The target was the head-tail connector protein from Thauera, possibly a single domain of it.

Target sequence: MSPSLTDLKAFLRVTHDDDDALLTRLMGSALREALAWMDDARLPAVPGPAVEVDLPEDVVQGAFLLVQADYDGDPAKREGYRKAACSLLRPYSKVL

Starting nanobody, numbered sequentially along the chain: EVQLVESGGGLVQAGGSLRLSCVASGIIDDFFLMAWYRQPPGNERDWVATIWDDKIKYADSVKGRFTVSRDNAKNTLYLQMNSLEPEDTATYYCWDSLNRIWGQGTLVTVSS

Backbone model:
């Protein structure tokens, strides 16, 4: 699955464009955190001509939950979103 | 709204150098997945290089001559082009995978 802003906005149920710059920043940060969980052997190669990275769907969903934790703005929900993200990411970690 | 604007193109003689810039209106946050492409006159758009996080991959035709770098404080991706050849003549575009957007392009003409 190649992550996109359109898919993130659908996940968050955002229907406007006012936060595109913020969401882009949060998505880049979240994807970097999610990829840091992954075993180096499971990372895809740097893309060539197609310039798409095919990530496991659980990794992309984990990154989207990390975005939701920061975007929602409700401190009470943040830990729940992060815990759910970690559960999706853990199977791809070197330690697991 | 996120937009990409390329600049730095121009006319240069073979063997010369140019540095292209791609400025994002949003934030290129150490980037996730971006690329440079080029479209030679009358031809299809060709891949030049990919930057993914801190890793870079180049097309064979430019390897060793072109260098991708970025300046996060300026939200800018760079393409340093050295040892230019007439075959490098093209409109150069940057591409952002997360937003799936192209810049408008900047023309590079390399004369022999």

All structures and outcomes were computed, and none was measured by experiment.

The first mutant was F32L+L98W+N99F. Binder Phe32 had rested against target Leu31, Leu98 had formed a backbone hydrogen bond with target Leu5, and Asn99 had grazed that leucine. Given these substitutions, the binder was predicted to bind better, and it became the working design. Trp98 kept the backbone bond, hydrogen-bonded to target Thr24 and packed against target Pro3, Ser4, Leu5, Leu8, Thr24 and Met27. Phe99 also met target Leu5, while Leu32 made no lasting contact. Covering this largely nonpolar patch probably helped, although the substitutions were not tested separately.

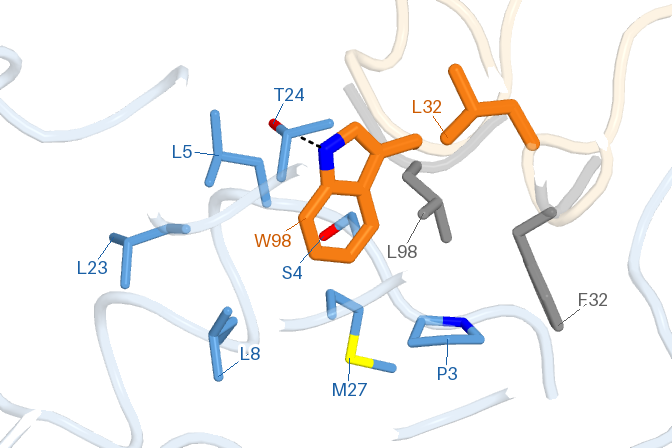
L98W and F32L are shown near target Leu5, Thr24 and Met27, with old side chains gray, new ones orange and target residues blue. Only one of the repeated predictions is pictured each time, with dashes for its possible hydrogen bonds; the text goes by what most predictions agree on, which may be fewer bonds.

S97H replaced a CDR3 serine that only brushed target Ser2, Pro3, Ser4 and Val51. The modelled interaction was essentially unaffected, and Ser97 stayed. His97 hydrogen-bonded to the backbone of target Ser2, but binder Arg100 lost its own bond there and engaged target Ser4 and Asp7, suggesting an exchange of comparable interactions.

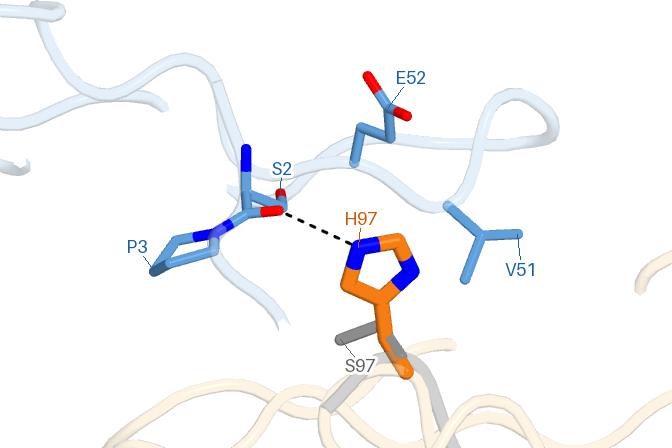
S97H is shown with target Ser2, Pro3, Val51 and Glu52.

K55R altered a CDR2 lysine lying against target Val46. In the prediction this mutant looked like a wash, and Lys55 was retained. Arginine touched the same valine, presumably because either side chain offers an aliphatic stem.

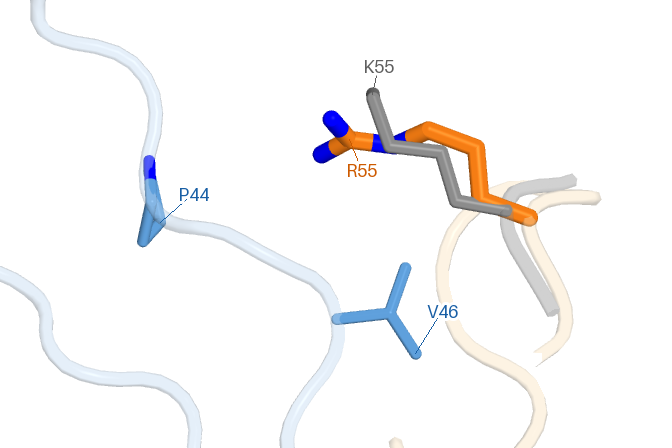
K55R is shown with target Pro44 and Val46.

In F31Q+F99W+R100S, the affected residues were Phe31, which packed against target Met27, Gly28 and Leu31; Phe99, beside target Leu5; and Arg100, which contacted target Ser2 and Ser4. The substitutions sharply reduced predicted binding and were discarded. No reliable complex emerged, so there were no contacts from which to assign a cause.

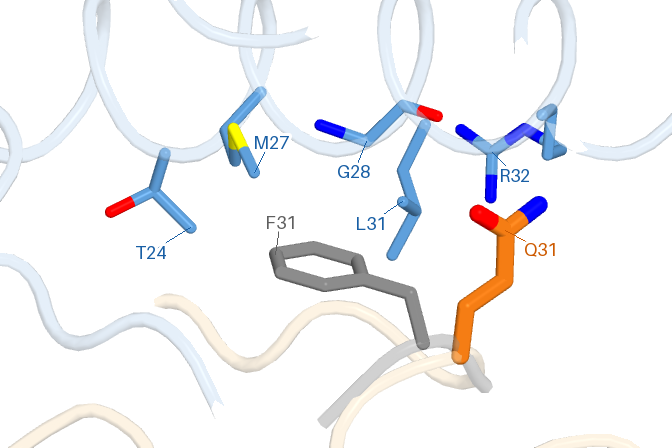
F31Q is shown near target Met27, Gly28 and Leu31, with the mutant superimposed on the working design's pose.

F31D alone changed the ring lying on target Met27, Gly28 and Leu31. With this substitution the binder was expected to bind worse, so Phe31 remained. Asp31 touched target Leu31 and formed a salt bridge with target Arg32, but left Met27 and Gly28. An exposed ion pair apparently could not repay the loss of nonpolar packing on this helix.

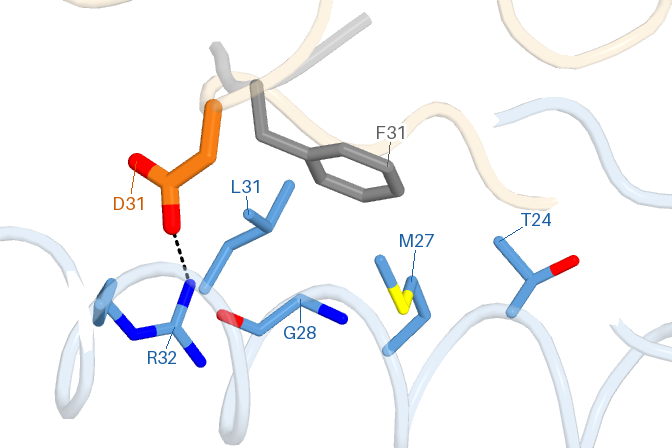
F31D is shown with target Met27, Gly28, Leu31 and Arg32.

S97L returned to the serine that skimmed the target's N-terminus and Val51. The computed interaction suffered, and the mutant was set aside. Leu97 met target Ser2, while binder Leu33 lost contact with target Glu52. A branched hydrocarbon may have suited these partly polar surroundings less well than serine or histidine, though the contacts did not settle the matter.

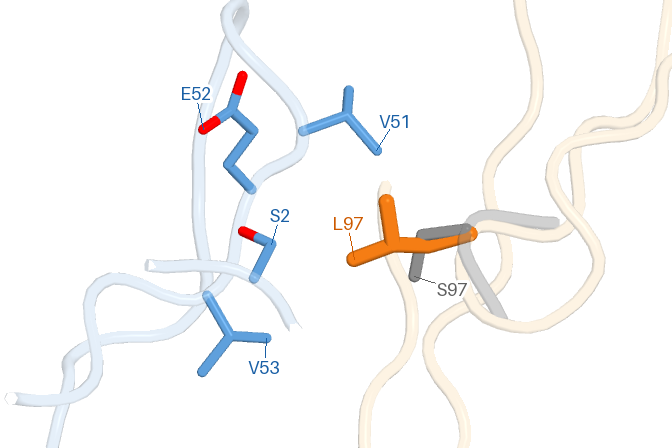
S97L is shown with target Ser2, Val51, Glu52 and Val53.

T50F+S97H+F99S changed Thr50, which lay against target Val46 and Pro47, along with the lightly engaged Ser97 and the Phe99 beside target Leu5. This mutant looked like a large step backward in predicted binding and was dropped. It could not be placed on the target with confidence. Since S97H alone had been tolerated, suspicion fell on added bulk at position 50, lost packing at position 99, or both.

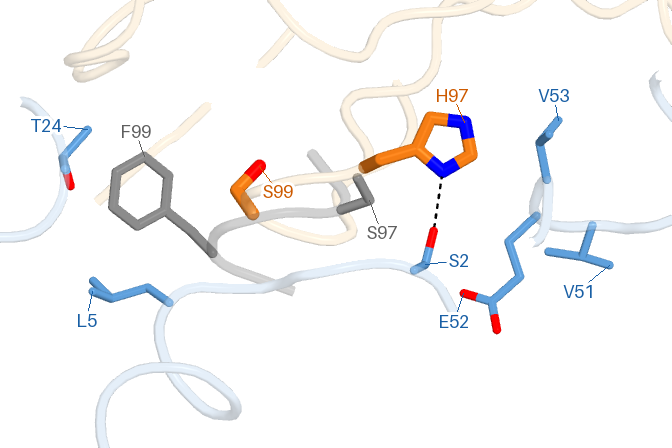
S97H and F99S are shown near target Ser2, Leu5 and Val51.

F31A+W52V+W98L shrank three aromatic residues: Phe31 on the target helix around Gly28, Trp52 against target Leu35, Pro44 and Val53, and Trp98 on the patch around target Leu5 and Met27. Computed binding fell greatly, and the working design stood. No dependable pose was found, plausibly because so much nonpolar surface was removed at once.

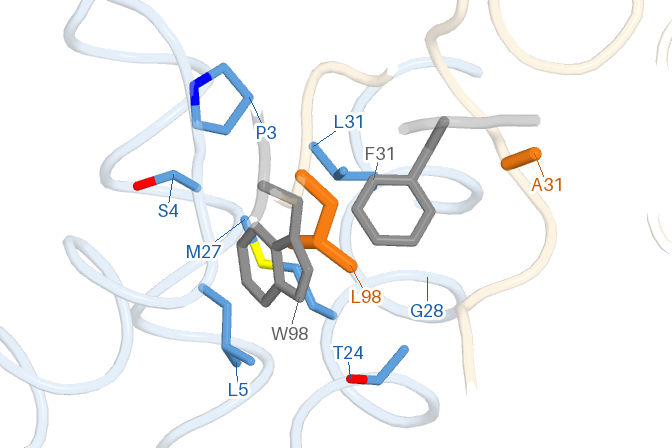
W98L and F31A are shown near target Leu5, Thr24, Met27 and Leu31.

D29Y+L33Y+W98N involved Asp29, salt-bridged to target Arg32; Leu33, against target Pro47, Val51, Glu52 and Val53; and the broadly packed Trp98. So altered, the binder was predicted to bind far worse, and it was rejected. Tyr29 touched target Thr24 but gave up the salt bridge, and Tyr33 gained a hydrogen bond to the backbone of target Val51. Asn98 retained only the backbone bond to target Leu5. The lost packing and charge pairing together probably outweighed the additions.

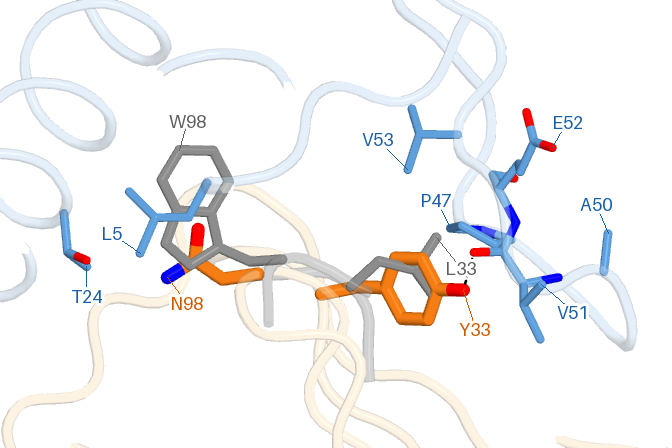
W98N and L33Y are shown near target Leu5, Thr24, Pro47 and Val51.

F31M again replaced the phenylalanine on target Met27, Gly28 and Leu31. The predicted interaction benefited, and this mutant became the working design. Met31 left target Met27 but lay along Gly28, Leu31, Arg32 and Leu35, while binder Ile27 gained contact with target Ala21. Methionine may have followed the helix more closely than a rigid ring, while preserving the nonpolar character that aspartate lacked.

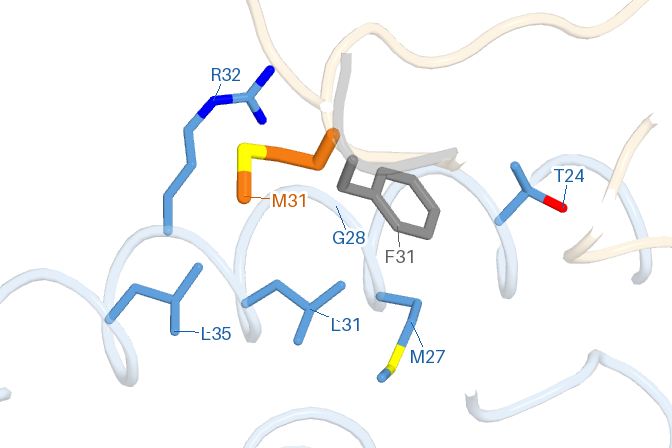
F31M is shown with target Gly28, Leu31, Arg32 and Leu35.

W95Y changed a CDR3 tryptophan that made only glancing contact with target Val51. The mutant looked about even with the working design in the model, so Trp95 was kept. Tyr95 packed against the valine, and either ring seemed adequate there.

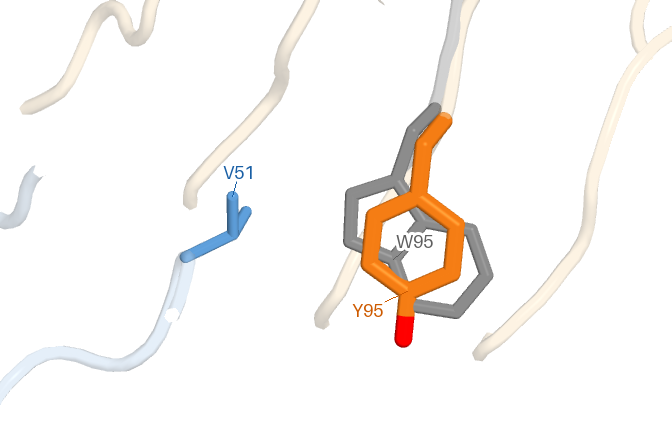
W95Y is shown with target Val51.

M31F+K55R+W98L altered Met31 on the target helix, Lys55 beside target Val46 and Trp98 around target Leu5. It reduced predicted binding greatly and was not adopted. Phe31 found no stable contact, and Arg55 added a bond to the backbone of target Pro44. Leu98 kept its backbone bond but packed only against target Pro3 and Met27, and binder Asp29 lost its salt bridge. K55R alone had made little difference, so the two reversions were the likelier causes.

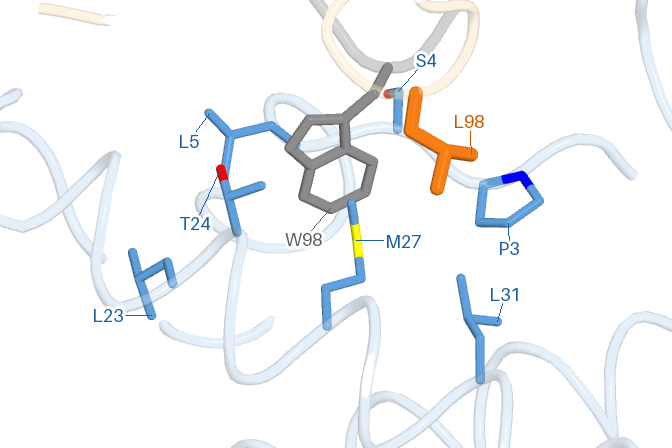
W98L is shown near target Pro3, Leu5, Thr24 and Met27.

W52F+W98L+R100K changed Trp52, against target Leu35, Pro44 and Val53; Trp98, around target Leu5; and Arg100, which contacted target Ser2 and Ser4 and paired with target Glu52. This binder was expected to bind much worse and was discarded. The pose shifted, and although Phe52 remained well packed, Leu98 and Lys100 scarcely reached the target. Binder Asp29 also lost its salt bridge, and Met31 part of its packing. Every mutant that removed Trp98 had fared far worse, suggesting an anchoring role, though each carried other substitutions.

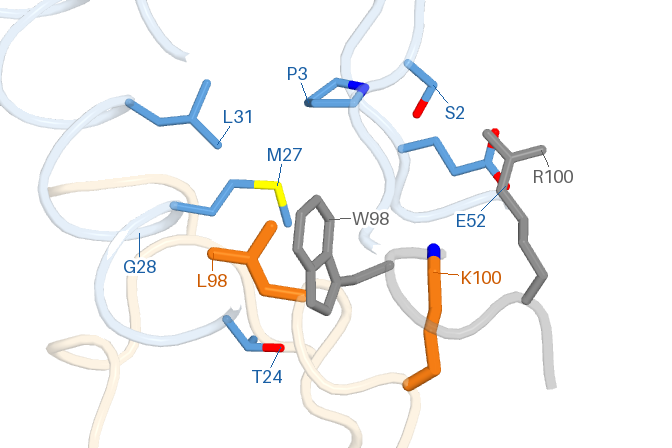
W98L and R100K are shown near target Ser2, Thr24, Met27 and Glu52.

F99L replaced the ring resting on target Leu5. The computed interaction was largely unchanged, and Phe99 stayed. Leu99 made the same contact, implying that this site did not require an aromatic residue.

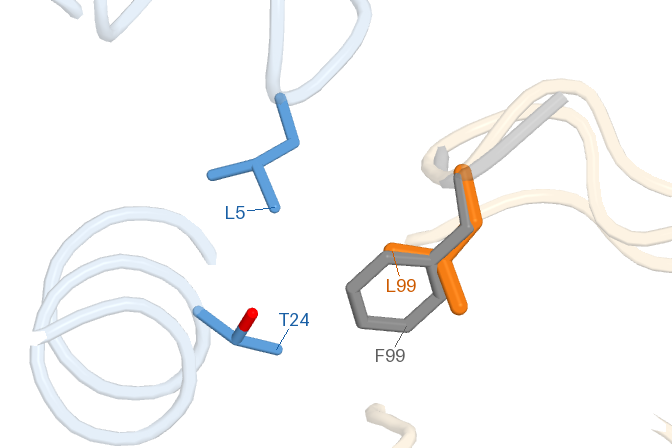
F99L is shown with target Leu5 and Thr24.

L33P changed the CDR1 leucine that touched target Pro47, Val51, Glu52 and Val53. The mutant looked like an improvement in predicted binding and became the working design. Pro33 itself contacted only target Val53, but binder Thr50 gained a hydrogen bond to the backbone of target Gly48, and Trp95 packed against target Val51. The compact proline may have let the target loop settle closer, or stiffened CDR1 in a suitable shape.

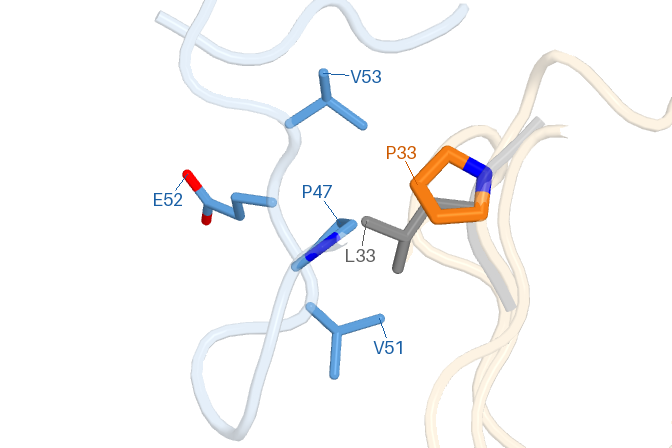
L33P is shown with target Pro47, Val51, Glu52 and Val53.

S97H was then tested in this background, where Ser97 lightly touched target Pro3, Ser4 and Val51. It did essentially nothing to predicted binding, and serine was retained. His97 now packed against target Val51 and Glu52 and hydrogen-bonded to the Val51 backbone. Why these additions brought no gain was unclear, though burying polar groups can cost as much as a new bond returns.

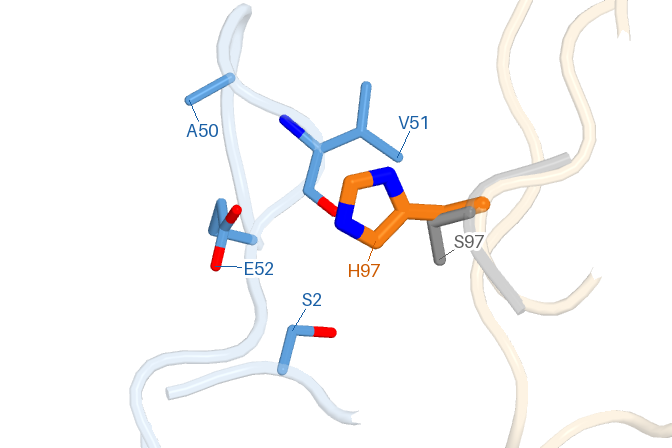
S97H is shown with target Ser2, Ala50, Val51 and Glu52.

The best design carried F31M+F32L+L33P+L98W+N99F. Its interface was modelled with confidence, and it was predicted to bind far better than the starting nanobody.

Final sequence: EVQLVESGGGLVQAGGSLRLSCVASGIIDDMLPMAWYRQPPGNERDWVATIWDDKIKYADSVKGRFTVSRDNAKNTLYLQMNSLEPEDTATYYCWDSWFRIWGQGTLVTVSS

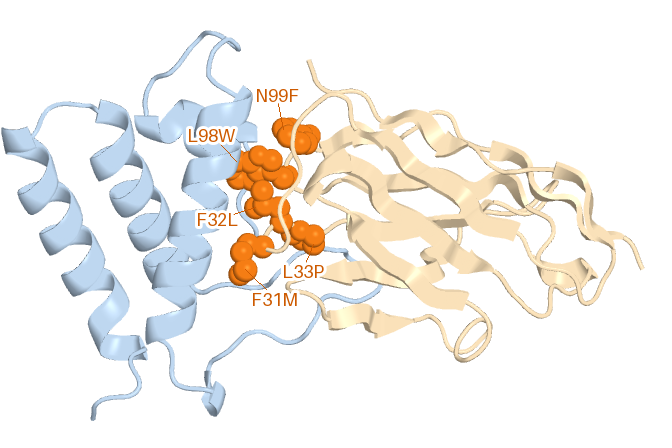
The final complex is shown with the target pale blue, the binder pale orange and the substituted side chains as orange spheres.

Overall, the predictions favored nonpolar coverage of the target, supported by a few polar bonds. The patch around target Leu5, Leu8, Thr24 and Met27 appeared to suit tryptophan at binder position 98, with phenylalanine or leucine at 99 and Arg100 reaching the target's N-terminus. Along the target helix from Gly28 to Leu35, methionine was preferred at position 31, beside the salt bridge from binder Asp29 to target Arg32. The target loop from Pro44 to Val53 favored proline over leucine at position 33 and was held by binder Tyr37, Trp47, Thr50 and Trp52, although these were never varied singly. Conservative exchanges at positions 55 and 95 were tolerated, as was histidine at 97. The predictions argued against aspartate at 31, leucine at 97 and combinations that shrank Trp98 or changed several contacting side chains along with Phe99.